# Mutating a minibinder against a bacterial polymer-forming cytoskeletal protein

The target is a polymer-forming cytoskeletal protein from bacteria.

Target sequence: MSEGNPKGNLFVGAGVTANGTMTAPGLIVIDGAVDGVLNASAIDITRNGIVKGETTATNIRVAGQLMNTSTAHQSLLIEATGEVTGDITYGDLEIQKGGNISGTIISTPPKR

Starting binder sequence: SPPFEHELEIKNDILTLTRIDTGETLTAPDPTVRARGGTIRLRLDNGKVIVVEFKDGKMIVTEQ

Predicted complex (target, then binder):
Amino acid sequence: MSEGNPKGNLFVGAGVTANGTMTAPGLIVIDGAVDGVLNASAIDITRNGIVKGETTATNIRVAGQLMNTSTAHQSLLIEATGEVTGDITYGDLEIQKGGNISGTIISTPPKR
Amino acid sequence: SPPFEHELEIKNDILTLTRIDTGETLTAPDPTVRARGGTIRLRLDNGKVIVVEFKDGKMIVTEQ
């Protein structure tokens, strides 16, 4: 988590369960559980993070679990501990060895 | 390139890639995956790179 970031950021810490729509112009970091809609410039789902519902960002990094529907306009990175399931739309996709994915993938041209 | 749609699964250290409209299927041991547009690159532990492209209604698989 970056100190002094002036853009609107959101952090959902370990042990937190959140439901609903969450929108941040900057970074959303999920270290807890979210069921709902996430919109941000970047979304970082940590090893402890569990997200289900609809997730949309320019860049998404997953070390935990991301379920249902996800859209990364530019890049989706699934780290070695990460698991992504459901309908997945991306510009670029990288899955590190150990990372898991299951579902329908749709590649679109990268966006700015 | 138009969007393409595939089933992708990594389970039990095996990647399975299935083209939805034809059922064509490719399997590989658990690779590092990079995908952009209609091209999927699979890097295996032995350094081998497999490139999968979708052209003219066919899955084209090449080893680099």

Every structure and outcome here reflects a computed prediction of the interface, not a laboratory measurement.

## Design 1: p.Ser1Arg/p.Phe4Trp/p.Glu5Leu

The starting binder is our template, meaning the best design so far. Its Ser1 grazes target Pro109, while in its first strand Phe4 rests on target Ser107 and Glu5 on Thr104 and Ile106. Following these mutations, the target is predicted to be bound less well than by the template. No reliable pose emerges and no single mutation can be blamed, so the template stays.

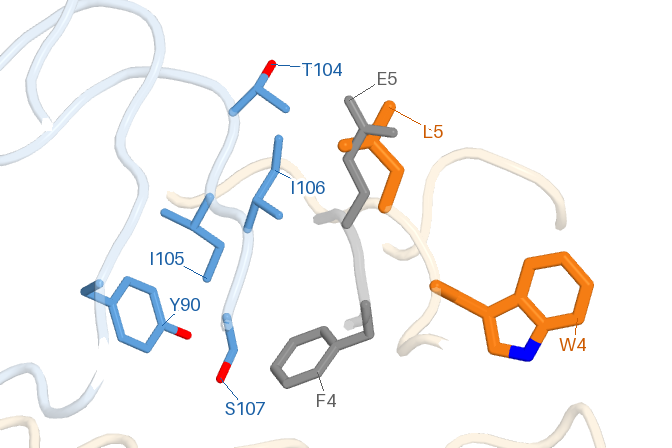
p.Phe4Trp and p.Glu5Leu near target Thr104 to Ser107, with old side chains gray, new ones orange and target residues blue. Throughout, dashed lines are the polar contacts of just the one model drawn; only those that persist from model to model count as bonds in the text.

## Design 2: p.Leu8Val/p.Pro31Asn/p.Ala35Glu

Binder Leu8 lies against target Ile101 and Ile105, its backbone hydrogen-bonded to Gly103. The binder's loop residue Pro31 brushes target Ile95 and Lys97, and its fourth-strand Ala35 nestles against target Tyr90 and Leu93. Put simply, the mutations are expected to make this binder stick far less tightly. The model cannot place it confidently. A charge beside nonpolar Leu93 is one suspect, but any of the changes could contribute.

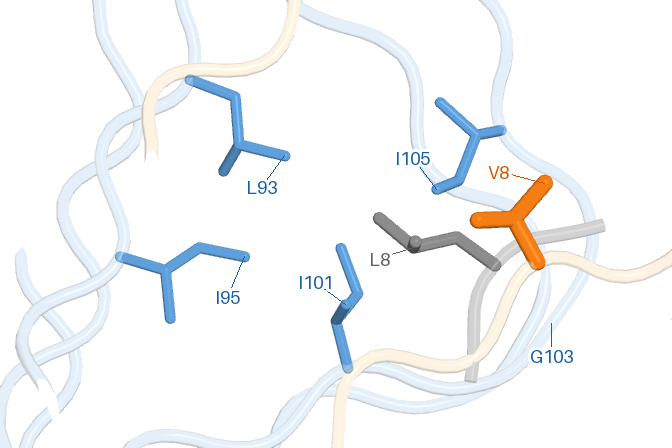
p.Leu8Val with target Ile95, Ile101, Gly103 and Ile105.

## Design 3: p.Ala35Ser

Binder Ala35 pairs its backbone with target Leu93 and touches both that residue and Tyr90. With p.Ala35Ser, predicted binding comes out far weaker than for the template. There is no dependable pose. Serine adds only a hydroxyl, so I infer that this nonpolar spot tolerates polar groups poorly.

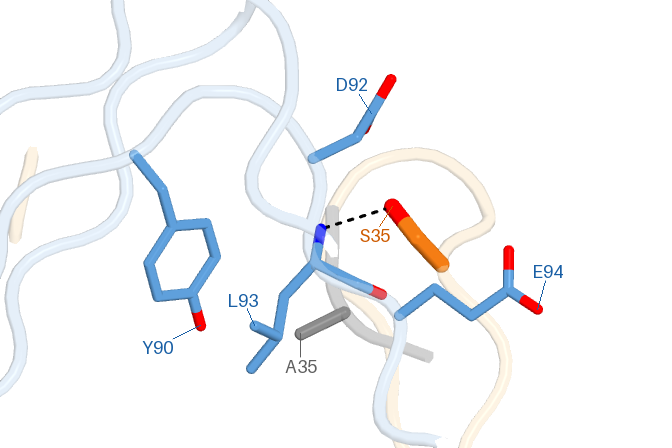
p.Ala35Ser with target Tyr90, Asp92, Leu93 and Glu94.

## Design 4: p.Arg36His

Binder Arg36, also in the fourth strand, lies against target Asp92 and forms a salt bridge with it. Following p.Arg36His, the target is expected to be bound far less well. The complex becomes uncertain, probably because histidine, shorter and mostly neutral, cannot replace that charge pair.

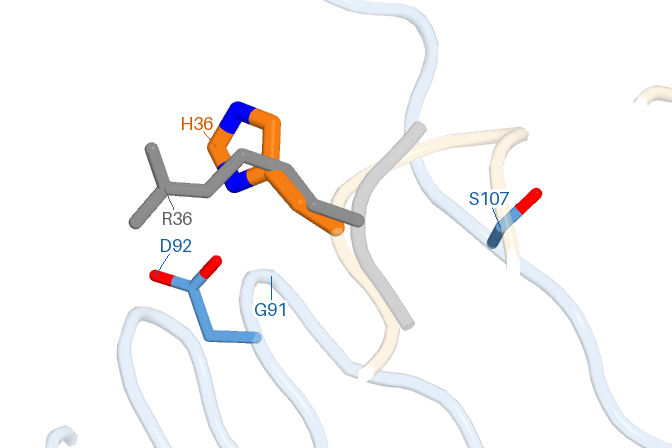
p.Arg36His with target Gly91, Asp92 and Ser107.

## Design 5: p.Leu8Lys/p.Arg36Gln

Binder Leu8 covers target Ile101 and Ile105, and binder Arg36 pairs with target Asp92. Put simply, these mutations give a far looser predicted grip than the template's. No convincing pose results. Lysine would bring charge to a hydrophobic patch and glutamine would forfeit the salt bridge, and either might suffice.

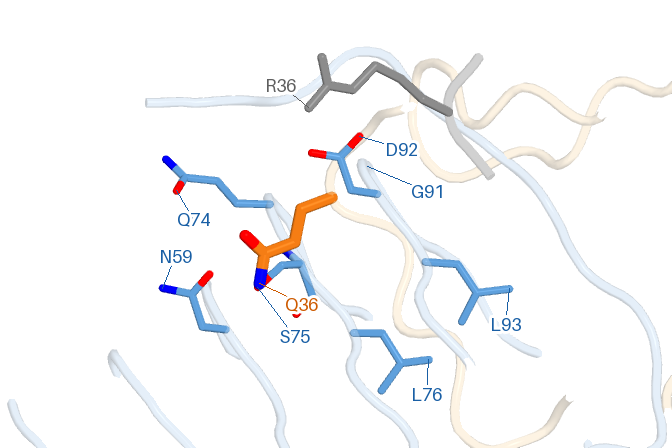
p.Arg36Gln, laid onto the earlier design's pose, near target Gly91, Asp92 and Leu93.

## Design 6: p.Arg34Tyr/p.Ala35Ser

Binder Arg34 makes a salt bridge with target Glu94, and its neighbor Ala35 meets target Tyr90 and Leu93. With both mutated, computed binding comes out far weaker, and the pose is unresolved. Serine did as much alone, so this says little about the tyrosine.

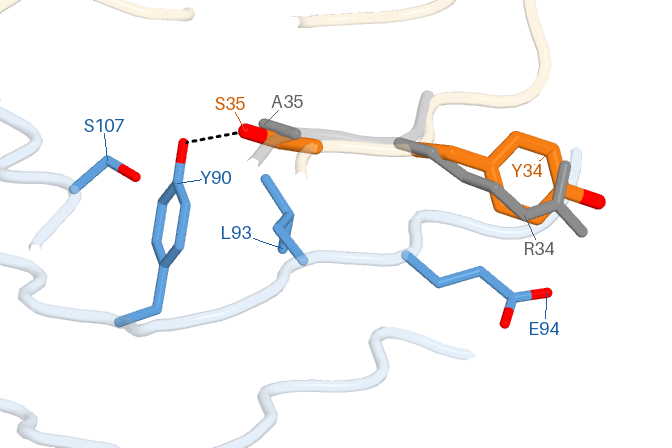
p.Arg34Tyr and p.Ala35Ser with target Tyr90, Leu93 and Glu94.

## Design 7: p.Pro3Tyr

Pro3, in the binder's N-terminal loop, only skims target Ile106, Ser107 and Thr108. Following p.Pro3Tyr, the target is predicted to be bound about as well as by the template. Tyr3 gains a backbone hydrogen bond to target Ser107 and lies along Ser107, Thr108 and Pro109, while binder Pro2 settles on target Ile106. These peripheral contacts apparently add little, and the template is unchanged.

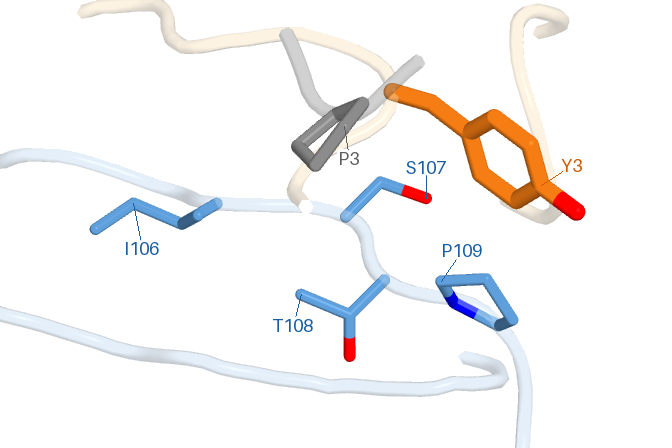
p.Pro3Tyr with target Ile106, Ser107, Thr108 and Pro109.

## Design 8: p.Pro3Tyr/p.His6Gln/p.Glu7Lys

Alongside the lightly engaged Pro3, binder His6 leans on target Ile105 and pairs with its backbone, and binder Glu7 grazes target Gly103 and Thr104. Put simply, the trio is predicted to make the binder stick more tightly, and this becomes the template. Tyr3 now touches target Ile106, Gln6 keeps the backbone bond without the packing, and Lys7 remains marginal. Tyrosine alone was neutral, which implicates the other mutations or the combination, though the contacts offer no explanation.

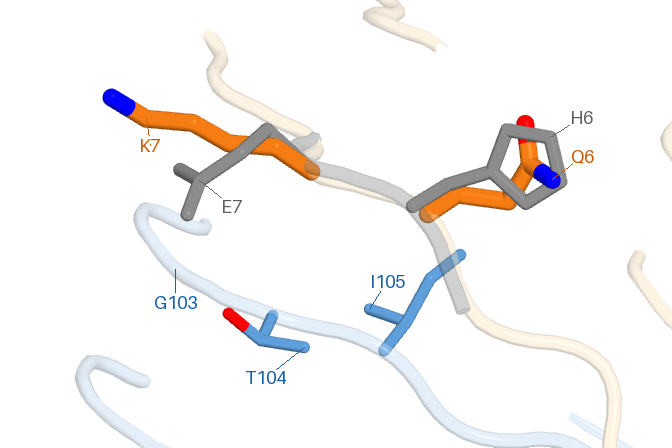
p.His6Gln and p.Glu7Lys with target Gly103, Thr104 and Ile105.

## Design 9: p.Val33Ser

Binder Val33, in the fourth strand, meets target Ile95 through both side-chain packing and backbone hydrogen bonding. With p.Val33Ser, modelled binding comes out far weaker than for the new template, with no trustworthy pose. Serine likely gives up both valine's hydrophobic surface and its preference for strands.

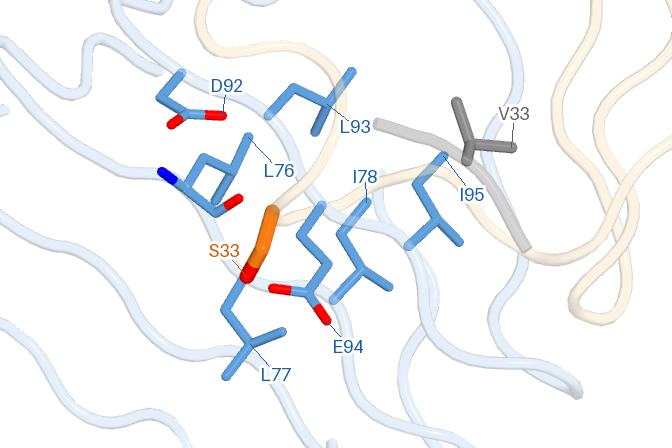
p.Val33Ser, laid onto the earlier design's pose, near target Leu93, Glu94 and Ile95.

## Design 10: p.Leu8Ile/p.Glu9Lys/p.Arg36Glu

Binder Leu8 sits on target Ile101 and Ile105, binder Glu9 hardly reaches target Ile101 and Ser102, and binder Arg36 bridges to target Asp92. Following these mutations, predicted binding is far worse, and the binder finds no clear placement. A glutamate facing Asp92 should be repulsive, although the first-strand changes may matter too.

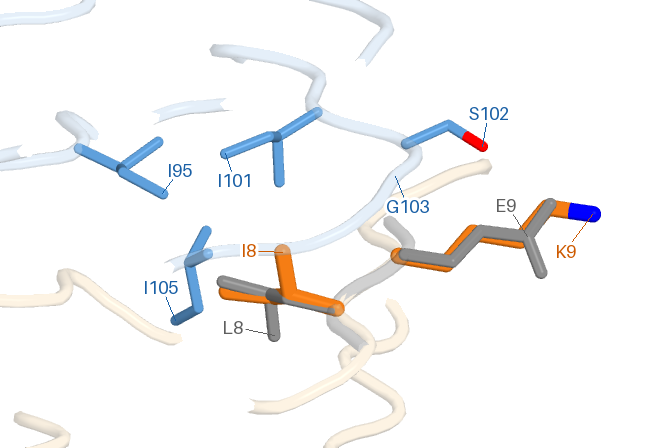
p.Leu8Ile and p.Glu9Lys with target Ile101, Ser102, Gly103 and Ile105.

## Design 11: p.Asp30Ile

In this template, binder loop residue Asp30 touches target Lys97 and forms a salt bridge with it. Put simply, p.Asp30Ile is expected to make the binder hold on far less tightly. Without a credible pose the cause is open. The charge pair is gone, but isoleucine's branching close to the backbone may also suit this loop poorly.

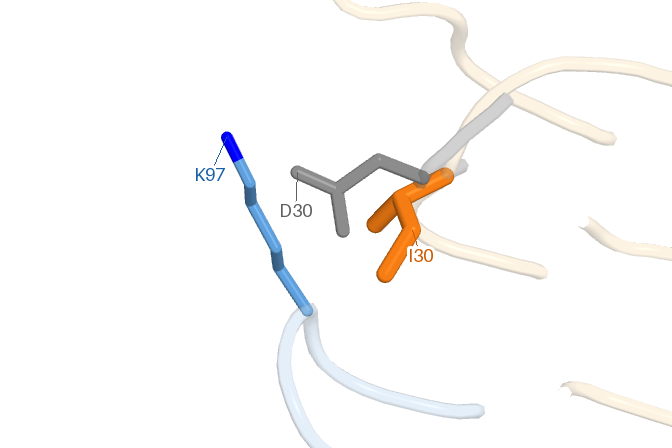
p.Asp30Ile beside target Lys97.

## Design 12: p.Leu8Asp/p.Ile10Met

Both positions lie in the binder's first strand, Leu8 against target Ile101 and Ile105, and Ile10 against target Ile95 and Ile101. With these mutations, computed binding comes out far weaker, and the pose is doubtful. The likelier cause is the aspartate, since burying a carboxylate among isoleucines is costly.

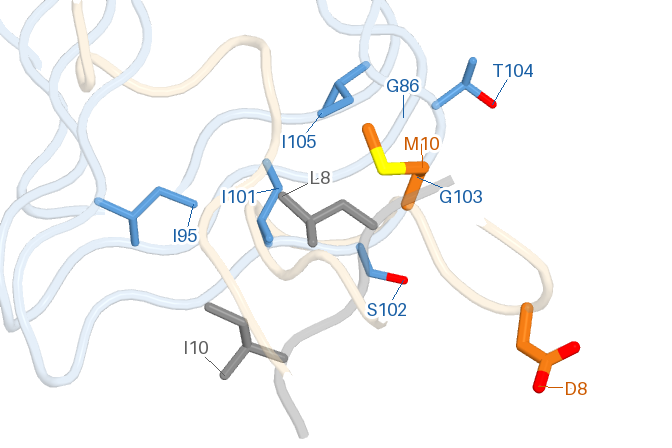
p.Leu8Asp and p.Ile10Met, laid onto the earlier design's pose, with target Ile95, Ile101 and Ile105.

## Design 13: p.Ile10Met

Besides touching target Ile95 and Ile101, binder Ile10 pairs with the backbone of Ile101. Following p.Ile10Met alone, the target is predicted to be bound better than by the template, and the mutation is carried forward. Met10 keeps the backbone pairing but shifts its packing to target Asn100. Its flexible, unbranched chain may fit here more comfortably. This also points to the aspartate in the previous design.

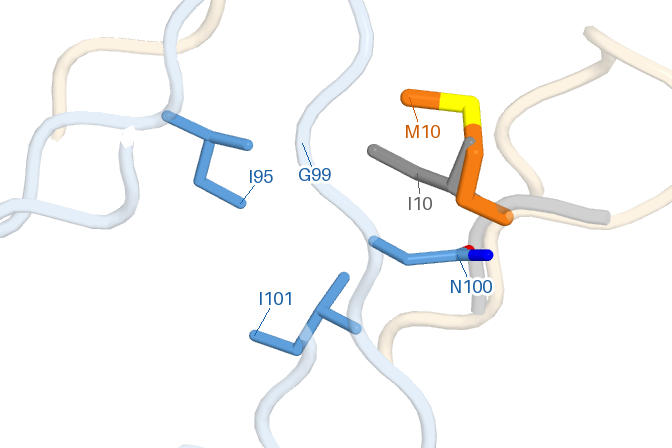
p.Ile10Met with target Ile95, Gly99, Asn100 and Ile101.

## Design 14: p.Glu5Lys/p.Asp30Leu

Binder Glu5 lies across target Thr104 and Ile106, and binder Asp30 bridges to target Lys97. Put simply, this pair is expected to make the binder stick more tightly, and both mutations join the template. Lys5 retains the same partners, while Leu30 packs against target Lys97, presumably along its aliphatic stem. The salt bridge is thus dispensable in this setting, but neither mutation can claim the gain alone.

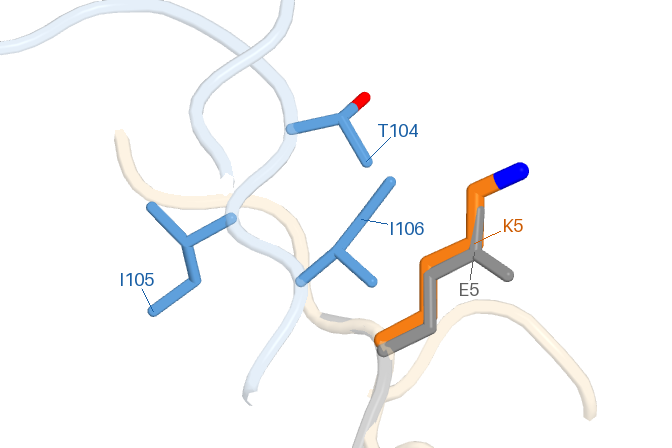
p.Glu5Lys with target Thr104, Ile105 and Ile106.

## Design 15: p.Met10Ile/p.Asp13Asn/p.Thr62Ser

Binder Met10 rests on target Asn100, whereas binder Asp13, in a loop, and Thr62, in the last strand, make no lasting target contact. With these mutations, predicted binding comes out far weaker than for the template. Ile10 returns to target Ile95 and Ile101, and the other positions stay unengaged, so suspicion falls on the reversion.

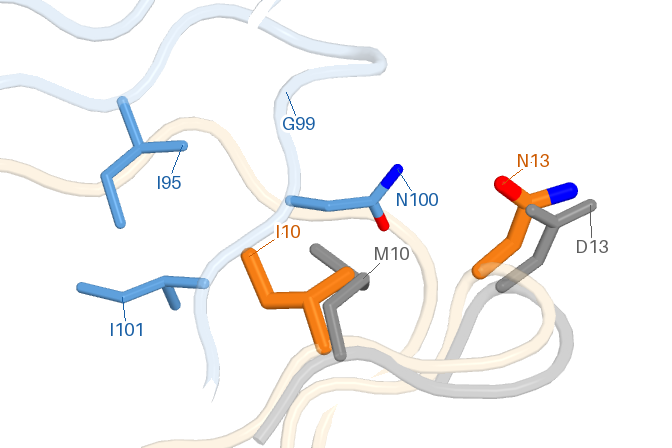
p.Met10Ile and p.Asp13Asn with target Ile95, Gly99, Asn100 and Ile101.

## Design 16: p.Met10Ile

Here only binder Met10, the partner of target Asn100, changes. Following p.Met10Ile, the target is predicted to be bound far less well. Ile10 keeps the backbone bond and touches target Ile95 and Ile101 instead of Asn100. The reversion alone therefore suffices for a large loss, though the contacts do not show why this hydrophobic pairing fares worse.

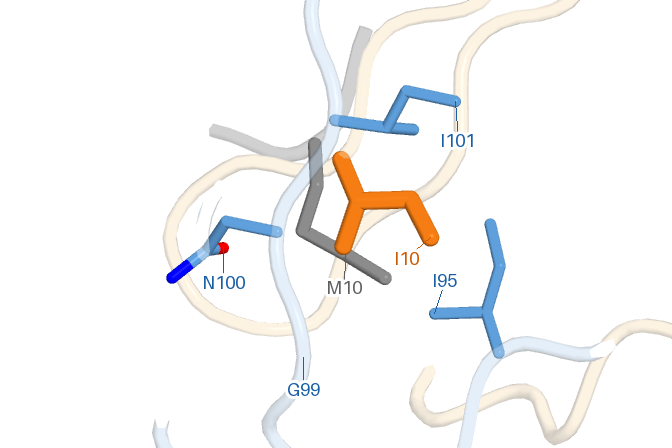
p.Met10Ile with target Ile95, Gly99, Asn100 and Ile101.

## Design 17: p.Pro31Val

Binder Pro31 makes only glancing contact with target Ile95 and Lys97. Put simply, p.Pro31Val is expected to loosen the binder's hold greatly. No firm pose remains. Such slight contacts hardly explain it, so I suspect proline shapes the loop leading into the fourth strand.

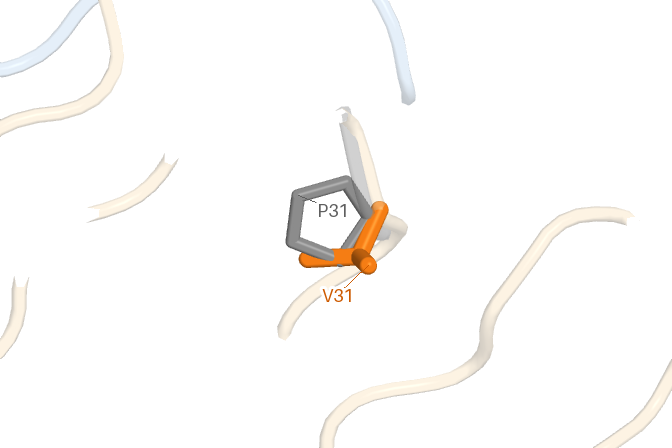
p.Pro31Val, with no target residue close enough to be drawn.

## Design 18: p.Leu30Asp/p.Pro31Val/p.Thr39Ile

Binder Leu30 leans on target Lys97, binder Pro31 skims Ile95 and Lys97, and Thr39, in the binder's fifth strand, has no steady partner. With these mutations, modelled binding comes out far weaker. Asp30 and Val31 merely graze target Lys97, and Ile39 stays unengaged. Binder Asp13 gains a hydrogen bond to the backbone of target Gly98, but Met10 loses target Asn100. The valine, damaging alone, could account for the result.

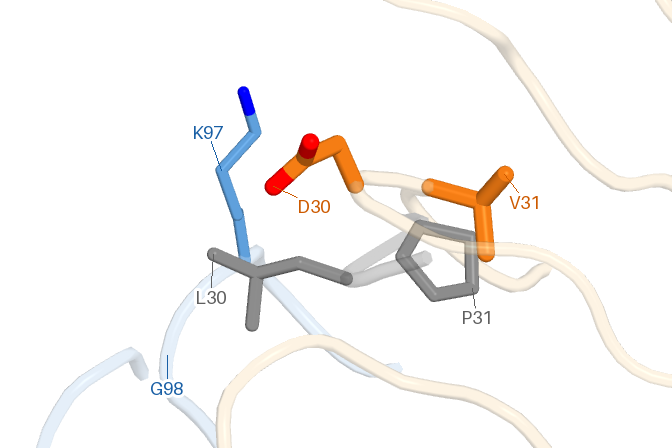
p.Leu30Asp and p.Pro31Val with target Lys97 and Gly98.

## Design 19: p.Phe4Tyr/p.Met10Ile

Binder Phe4 pairs with the backbone of target Ser107, and binder Met10 touches target Asn100. Following these mutations, predicted binding is far worse than the template's. Tyr4 preserves the backbone bond, Ile10 moves back to target Ile95 and Ile101, and binder Gln6 loses the packing on target Ile105 that it has in this template. The reversion is probably enough, leaving tyrosine's own effect unclear.

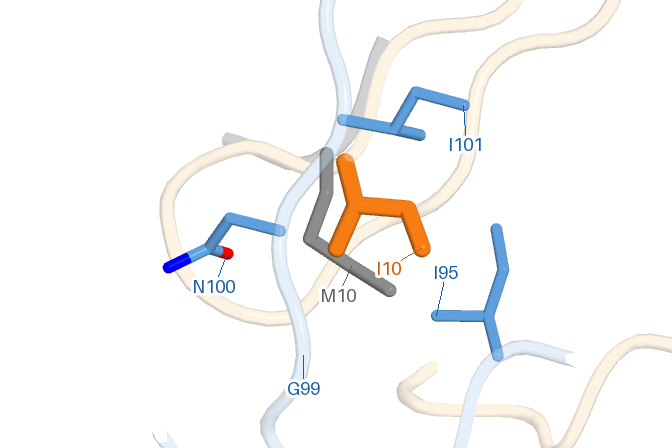
p.Met10Ile with target Ile95, Gly99, Asn100 and Ile101.

## The best design

Design 14 is the best overall, carrying p.Pro3Tyr/p.Glu5Lys/p.His6Gln/p.Glu7Lys/p.Ile10Met/p.Asp30Leu. Its interface is confidently modelled, and it is predicted to bind far better than the starting binder.

Final sequence: SPYFKQKLEMKNDILTLTRIDTGETLTAPLPTVRARGGTIRLRLDNGKVIVVEFKDGKMIVTEQ

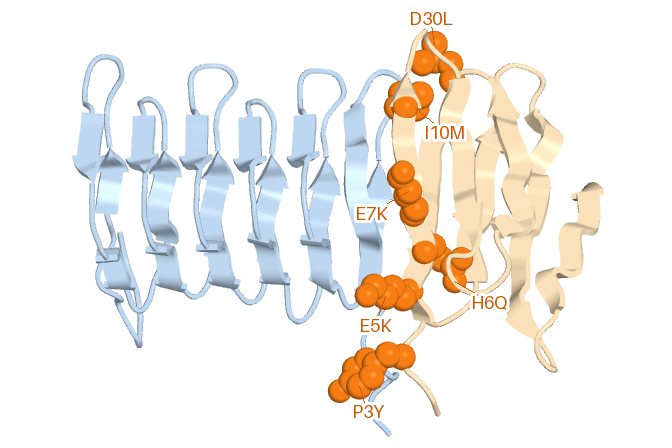
The final complex, target pale blue and binder pale orange, with side chains that differ from the start as orange spheres.

## What this target wants

The predictions favor a binder that pairs its backbone with two target strands. Binder positions 4, 6, 8 and 10 run along target Ser107, Ile105, Gly103 and Ile101, while positions 33 and 35 pair with target Ile95 and Leu93.

The favored side chains at the core are nonpolar: Val33 against target Ile95, a small Ala35 against Tyr90 and Leu93, and methionine rather than isoleucine at 10, beside target Asn100. Leu8 over target Ile101 and Ile105 is worth keeping, although it was never mutated alone. Around them, the models favor binder Arg36 opposite target Asp92 and retain salt bridges from binder Arg34 to target Glu94 and binder Asp45 to target Lys97. Binder Tyr3, Lys5, Gln6, Lys7 and Leu30 are supported only in combination.

In the binder, the predictions argue against serine at 33 or 35, losing Arg36 or Pro31, and isoleucine at 30, and more tentatively against charge at 8.